# Single replacements in a nanobody against a DUF2141 domain-containing protein

The target is a DUF2141 domain-containing protein: MIVRPALLALMLAAGSAAAADLTVTVSDIRVQTGQLKIAVIGSAEGWDGKAKPAAVDAAPAAGTQATFRFADLPPGAYAVQVMHDENDNGKLDTNFVGMPIEGYGFSNNPPVMRKPTWDEARFELAADGATLVVHLR

The starting nanobody, numbered sequentially along its chain: EVQLVESGGGLVQPGGSLRLSCAASGFTFSNYAMSWVRQAPGKGLEWVATISNSGDKTDYVDSVKGRFTISRDNAKKSLYLQMNSLRAEDTAVYYCAKVTDFIGGDGSRGQGTLVTVSS

The predicted pose of the binder on its target:
């Protein structure tokens, strides 16, 4: 009888961590000055500012739309926050304390006049990726 | 623990050039946009330049546009600032910074590297 079990079948789950791609299109960019800043948040704690984002990107506001790509994210729950800092000095100050500076947007585009909750903004990023559109307001 | 180590500063004459480097560790470098910020003697922090995660998009403060070039090498976890046509008003300590929604803890930028532009 063959004594070698197919142990390799269980080792196929050996930490080839699924990596997922997230693409976010930011639309309704009303002025082409300043910067867009986008954060991909991986937890409710992160949404409340109590944990680090999973990713943060920034780009000039050069058109009426902008596309941001995030590679190698583990599958799971995320939420996206976008801010448009329309002044061109790009300060690293506390302008974001409780107030959007210019335009802003969130995943799922919740129709609220406040920062959405984690549950309102979160989506599931599957292993085959996700594509979102975030409308600035 | 995030570590950012700047280098390449020094004394240079007006019109000269310097290339700053920043070595990053302790975080997934390619997931973060990066910035250079500077602090002139007796002044607050001033944003200089930002580069996107992939390096395909950049932005600069108007006073350095056309003279400075920000770049990154994600394989080497390194950020760079090529500074050309230096002027006395560029004299400052230059810091490499990880972009967050706002300035996080002080550990999100390095110790800085001094650039002095003087004849």
């Amino acid at each position: 009888m063959i004594v070698r079990p197919a142990l390799l079948a269980l080792m196929l789950a050996a930490g080839s961590a699924a990596a997922a791609d997230l693409t976010v299109t930011v639309s309704d960019i009303r002025v082409q000055t300043g910067q867009l800043k986008i954060a991909v948040i991986g937890s409710a704690e992160g949404w409340d500012g109590k944990a680090k984002p999973a990713a943060v990107d920034a780009a000039p506001a050069a058109g009426t739309q902008a596309t941001f790509r995030f590679a190698d994210l583990p599958p799971g729950a995320y939420a996206v926050q976008v801010m448009h800092d329309e002044n061109d000095n790009g300060k690293l100050d506390t302008n974001f304390v409780g107030m959007p500076i210019e335009g802003y947007g969130f995943s799922n585009n919740p129709p609220v006049m406040r920062k959405p909750t984690w549950d309102e903004a979160r989506f599931e990023l599957a292993a085959d990726g996700a594509t979102l559109v975030v409308h600035l307001r | 623990e995030v570590q950012l180590v700047e280098s390449g500063g020094g004394l240079v004459q007006p019109g000269g050039s310097l290339r700053l480097s920043c070595a990053a560790s302790g975080f997934t470098f390619s997931n973060y946009a990066m910035s250079w910020v500077r602090q002139a003697p007796g002044k607050g922090l001033e944003w200089v330049a930002t580069i996107s995660n992939s390096g395909d998009k950049t932005d600069y403060v108007d006073s350095v546009k056309g003279r400075f070039t920000i770049s990154r090498d994600n394989a080497k976890k390194s950020l760079y600032l090529q500074m050309n046509s230096l002027r006395a008003e560029d004299t400052a300590v230059y810091y490499c910074a990880k972009v967050t929604d706002f300035i996080g803890g002080d550990g999100s930028r390095g110790q800085g590297t001094l650039v002095t532009v003087s004849s």

All structures and effects on binding described here come from computation, not experiment.

1. The S52I variant is predicted to bind the target far worse than the starting nanobody and is dropped. Binder Ser52, in CDR2, only grazes target Asp57 and Ala58, and with isoleucine there the nanobody can no longer be placed reliably on the target. A bulky, branched side chain may not fit so close to this target strand. The starting sequence remains the template, the best design so far, from which the next variant is made.

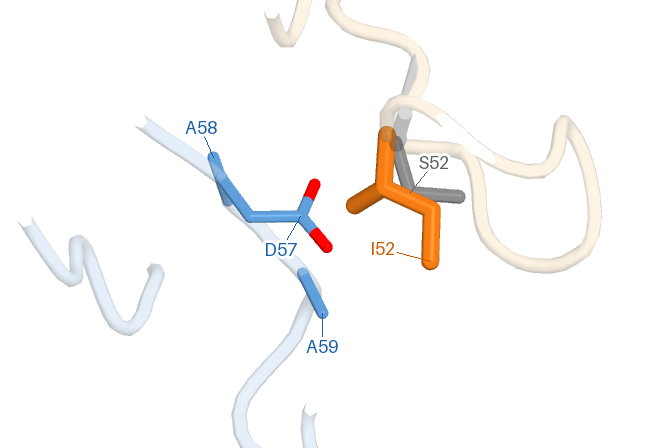
S52I laid onto the template's pose near target Asp57, Ala58 and Ala59, with the old side chain in gray, the new one in orange and target residues in blue. Throughout, dashed lines are the polar contacts of just the one model drawn; only those that persist from model to model count as bonds in the text.

2. As far as predicted binding goes, N53L is beneficial, and this variant becomes the template. Binder Asn53, in CDR2, rests against target Asp57 and hydrogen-bonds to it through the backbone. Leucine keeps both interactions and also reaches target Phe70. Pairing an aliphatic side chain with that aromatic ring probably accounts for the gain, although binder Ile103 also picks up a contact with target Trp47.

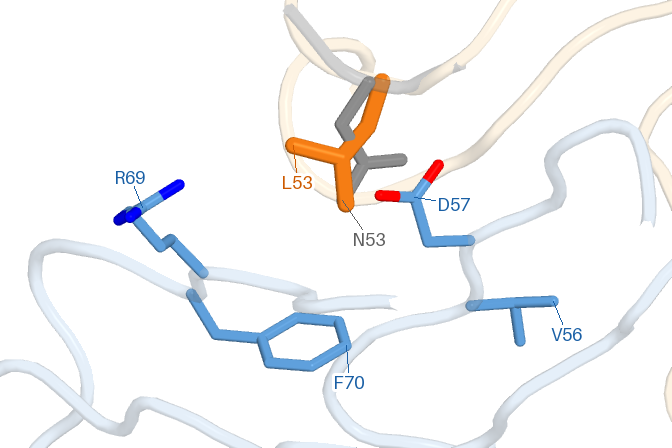
N53L beside target Val56, Asp57, Arg69 and Phe70.

3. Set against the template, the L53S variant is expected to bind far more weakly. Serine is too short and polar to reproduce the contact between binder Leu53 and target Phe70, and the model finds no dependable binding arrangement. That contact is probably only part of the explanation, since asparagine also lacks it yet supports a defined complex.

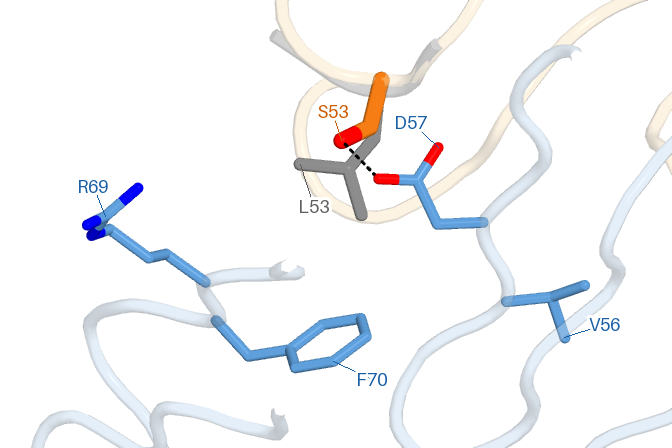
L53S with target Asp57 and Phe70 and their neighbors.

4. The L53M variant brings no predicted gain or loss, so leucine stays. Methionine preserves the backbone hydrogen bond to target Asp57, lies against Asp57 and Phe70 as leucine does, and also touches target Val56. Either of these sizeable nonpolar side chains appears to satisfy the site.

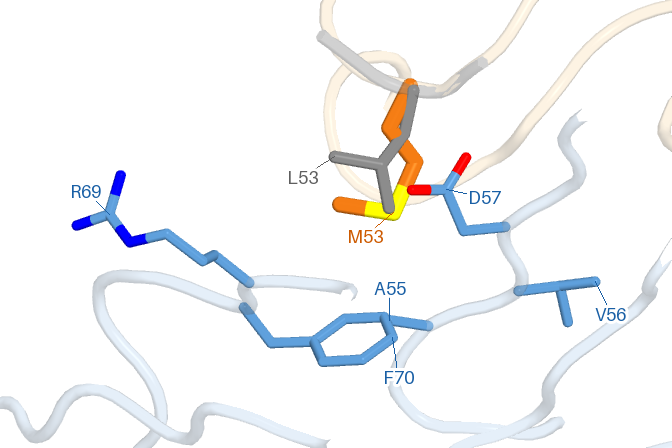
L53M among target Ala55, Val56, Asp57, Arg69 and Phe70.

5. For modelled binding, K57R is beneficial, and it is carried forward. Binder Lys57, in CDR2, contacts target Ala59. Arginine retains this contact, extends to target Phe68 and forms a hydrogen bond with the backbone of target Thr67, while the contact between binder Ile103 and target Trp47 disappears. The flat guanidinium group offers both a packing surface and several hydrogen-bond donors, which plausibly lets it engage a second target strand.

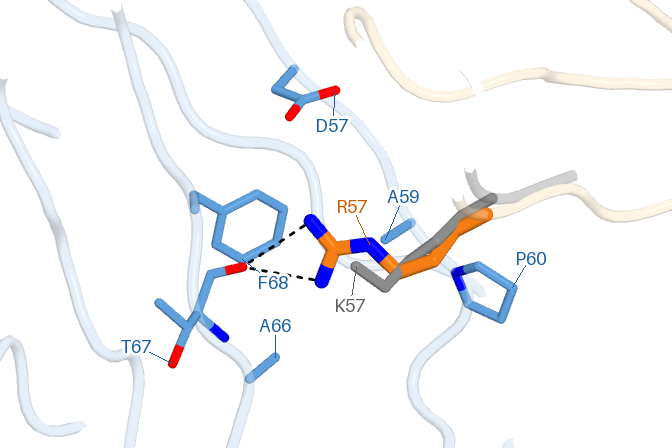
K57R near target Ala59, Thr67 and Phe68.

6. Compared with the new template, the L53P variant is computed to bind far more weakly. Proline still touches target Asp57, but it loses target Phe70 and the backbone hydrogen bond, as might be expected of a residue with no amide hydrogen. The nanobody also shifts, and its CDR1 residues Asn31, Tyr32 and Ala33 lose contacts with target Ala55, Pro53 and Ala58, respectively. New contacts from binder Trp47, Arg57 and Val99 evidently do not compensate.

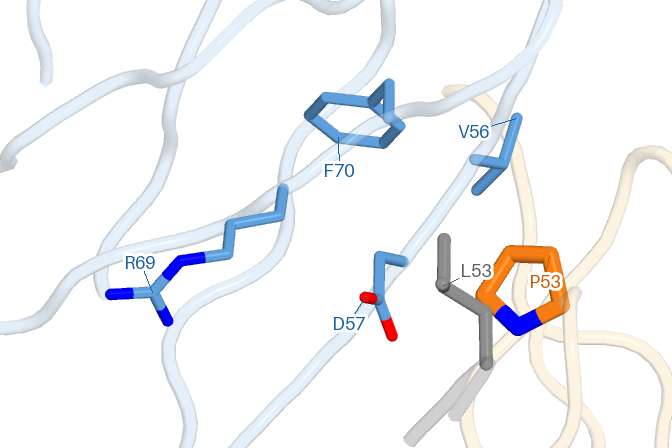
L53P beside target Val56, Asp57, Arg69 and Phe70.

7. The L53D variant is dropped, with far worse predicted binding. No convincing complex emerges, so the cause has to be inferred from the contacts of binder Leu53. Aspartate would remove the nonpolar partner of target Phe70 and put a negative charge next to target Asp57.

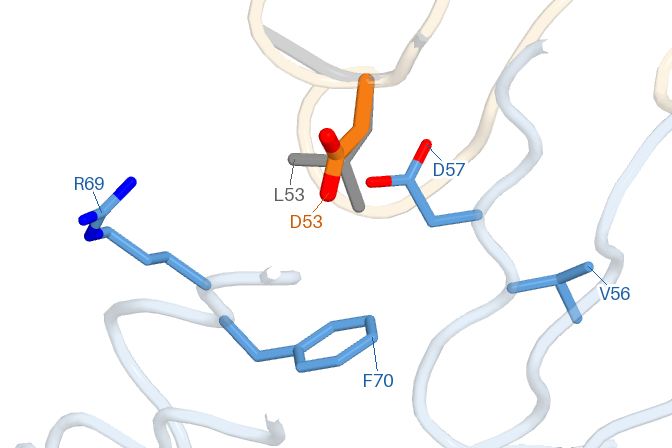
L53D laid onto the template's pose near target Asp57 and Phe70.

8. In terms of predicted binding, S52H is strongly detrimental, and serine is retained. Where binder Ser52 hardly meets the target, histidine presses against target Asp57 and hydrogen-bonds both to it and to the backbone of target Arg69. However, the nanobody moves, gaining a few contacts elsewhere but losing the same CDR1 contacts as with L53P. Together with S52I, this suggests that a larger residue here disturbs the seating of the binder, even when it makes bonds of its own.

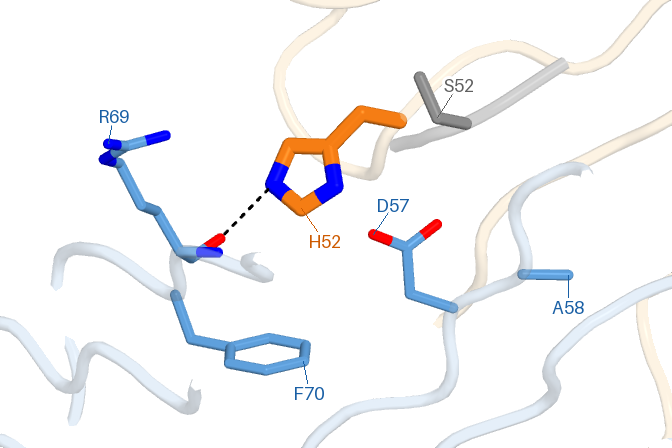
S52H with target Asp57, Ala58, Arg69 and Phe70.

9. Relative to the template, the D101L variant is predicted to bind more tightly, and it takes over as the template. Binder Asp101, in CDR3, lies against target Ala39, whereas leucine spreads across target Lys37, Ile38, Ala39, Gln81 and Met83. These strand residues offer considerable nonpolar surface, which probably suits leucine better than a carboxylate that is costly to remove from water. Elsewhere, binder Thr50 meets target Gln35, and binder Lys98 is no longer close to the like charge of target Lys52. Binder Trp47 and Phe102 give up contacts with target Gly90 and Met83, respectively.

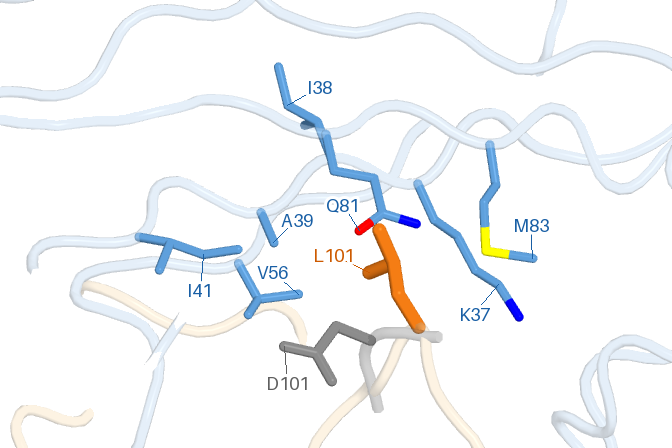
D101L among target Lys37, Ile38, Ala39, Gln81 and Met83.

10. The Y32F variant shows neither gain nor loss in computed binding, and tyrosine stays. Binder Tyr32, in CDR1, contacts target Val56 and hydrogen-bonds to the backbone of target Pro53. Phenylalanine lacks the hydroxyl and loses that bond, but its ring sits against target Pro53, Ala55 and Val56. Binder Trp47 also gains packing and a backbone hydrogen bond with target Gly90. The exchanges appear to balance.

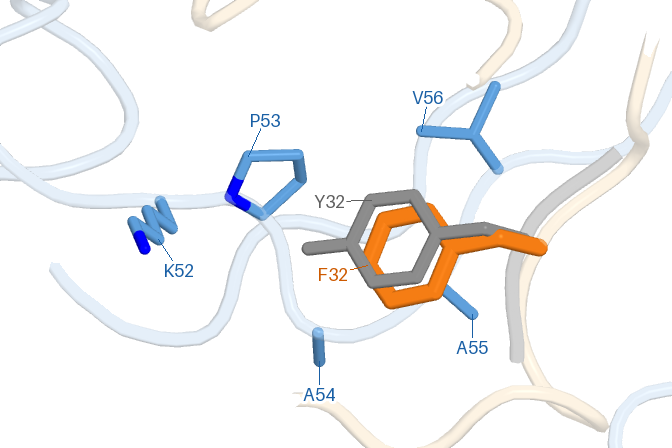
Y32F beside target Pro53, Ala55 and Val56.

11. As far as modelled binding goes, V99A is highly detrimental and is not kept. Binder Val99, in CDR3, touches both target Lys37 and Val56, while alanine only just reaches Val56. Removing two methyl groups probably leaves a gap over these strands. In addition, binder Thr50 loses target Gln35, and binder Lys98 again approaches target Lys52. Added contacts between binder Trp47 and target Gly90 do not make up the difference.

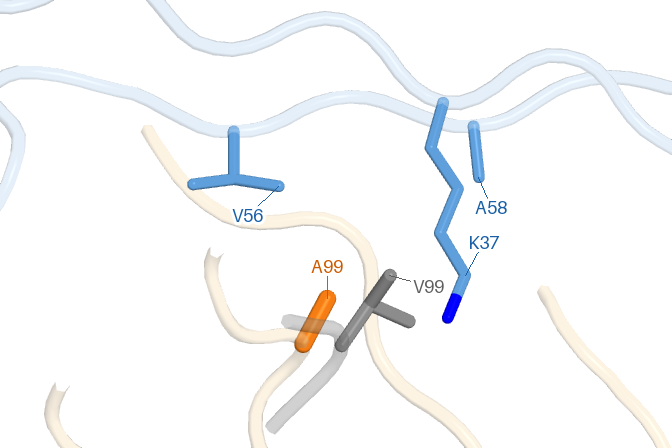
V99A with target Lys37, Val56 and Ala58.

12. Against the template, the A33R variant is expected to bind far more weakly. Binder Ala33, in CDR1, forms a backbone-to-backbone hydrogen bond with target Val56 and nestles against target Asp57 and Ala58. With arginine, the placement of the nanobody becomes uncertain. Two backbones this close probably leave no room for a long, charged side chain.

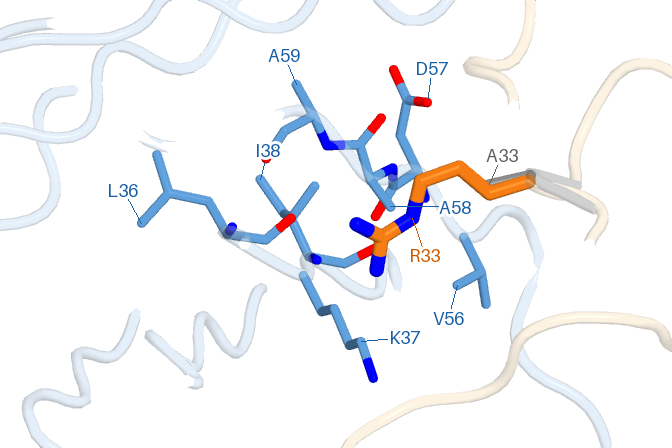
A33R laid onto the template's pose near target Lys37, Val56, Asp57 and Ala58.

13. The I103F variant is predicted to bind about as well as the template and is not adopted. Binder Ile103, in CDR3, merely brushes target Asn95, and phenylalanine finds no consistent partner. Binder Trp47 gains contacts with target Gly90, without net benefit. A larger hydrophobic group seems to add little at the margin of the interface.

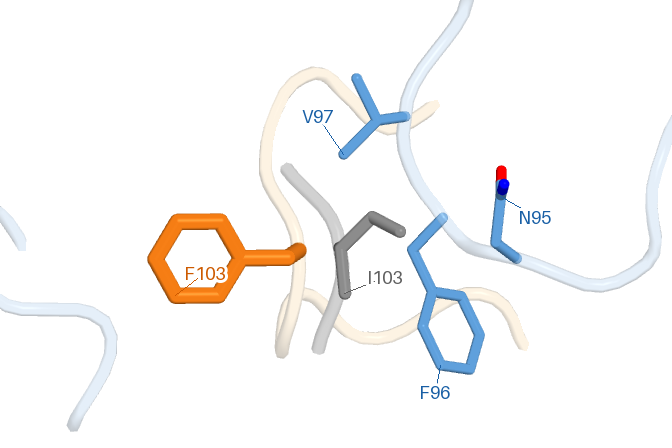
I103F with target Asn95, Phe96 and Val97.

14. For predicted binding, A33H is severely detrimental, so alanine remains. In place of the close fit of binder Ala33 along target Val56 to Ala58, the model gives no trustworthy arrangement. Histidine and arginine differ in shape and usual charge yet fare alike, which points to bulk as the likely problem.

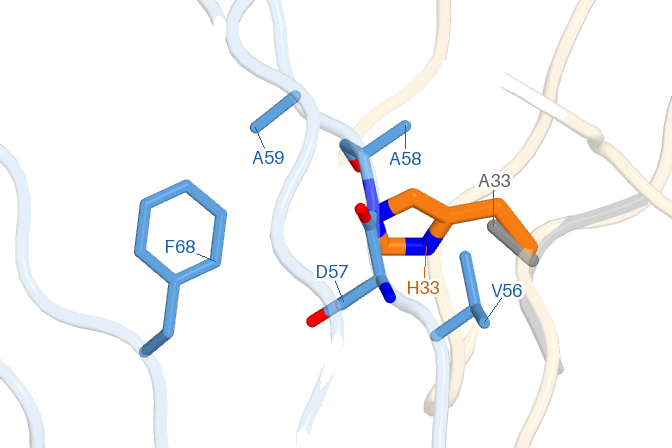
A33H laid onto the template's pose near target Val56, Asp57 and Ala58.

15. Compared with the template, the D59S variant is computed to bind more tightly, and the replacement is kept. Binder Asp59, in CDR2, touches target Pro60 but lies near Asp88, a negatively charged residue in a target loop. Serine is uncharged and settles against target Gln35, which the binder's framework residue Trp47 now contacts too. Relief of charge repulsion is a likely source of the gain, perhaps helped by the new packing.

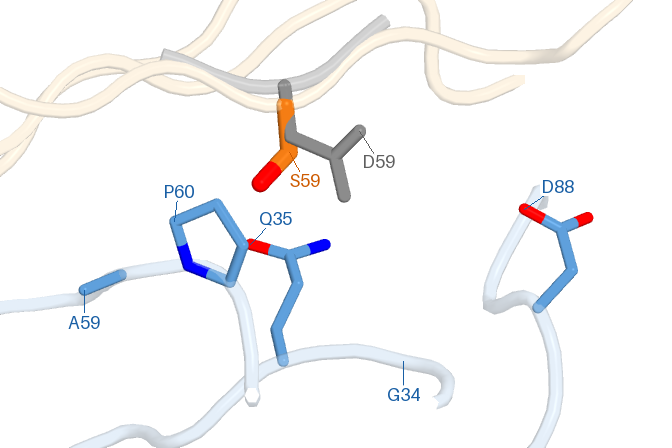
D59S among target Gln35, Pro60 and Asp88.

16. The K98H variant yields no predicted gain or loss, and the template is unchanged. Binder Lys98, in CDR3, sits near the like charge of target Lys52 in this template, whereas histidine makes only glancing contact with it. In the binder's framework, Leu45 gains a backbone hydrogen bond with target Leu92, and Glu46 meets target Gly90. These changes look favorable, so the contacts do not explain the neutral result.

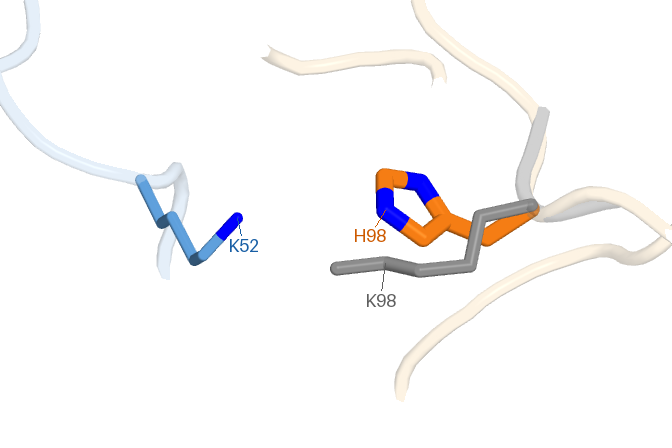
K98H beside target Lys52.

The best design of the series is N53L+K57R+D59S+D101L. Its interface is modelled with confidence, and it is predicted to bind far better than the starting nanobody.

Its sequence: EVQLVESGGGLVQPGGSLRLSCAASGFTFSNYAMSWVRQAPGKGLEWVATISLSGDRTSYVDSVKGRFTISRDNAKKSLYLQMNSLRAEDTAVYYCAKVTLFIGGDGSRGQGTLVTVSS

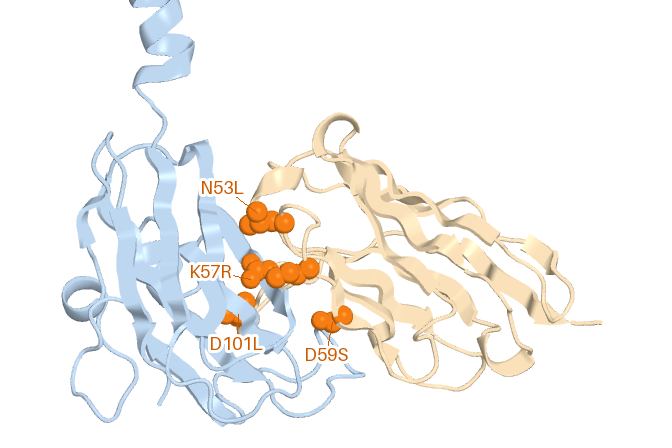
The final complex, with the target in pale blue, the binder in pale orange and the side chains of N53L+K57R+D59S+D101L as orange spheres.

The predictions favor a binder whose CDR1 lies closely along the target strand from Ala54 to Ala58, with binder Asn31 and Ala33 making backbone hydrogen bonds to target Val56. Binder position 32 accepts tyrosine or phenylalanine. Around this anchor, nonpolar side chains are preferred: leucine or methionine at binder position 53 to reach target Phe70, valine at 99 to cover target Lys37 and Val56, and leucine at 101 for the patch around target Ala39 and Met83. Arginine at binder position 57 extends the interface to target Thr67 and Phe68, and an uncharged serine suits position 59, near target Asp88.

The predictions disfavor bulky residues at binder positions 33 and 52, trimming position 99 to alanine, and proline or short polar residues at 53. Aspartate fares worse than the preferred residue at 53, 59 and 101, where it faces an acidic neighbor, a nonpolar surface or both. The replacements tried at binder positions 98 and 103 make little difference. Added contacts appear to help only when the binder keeps its close fit along the target strand.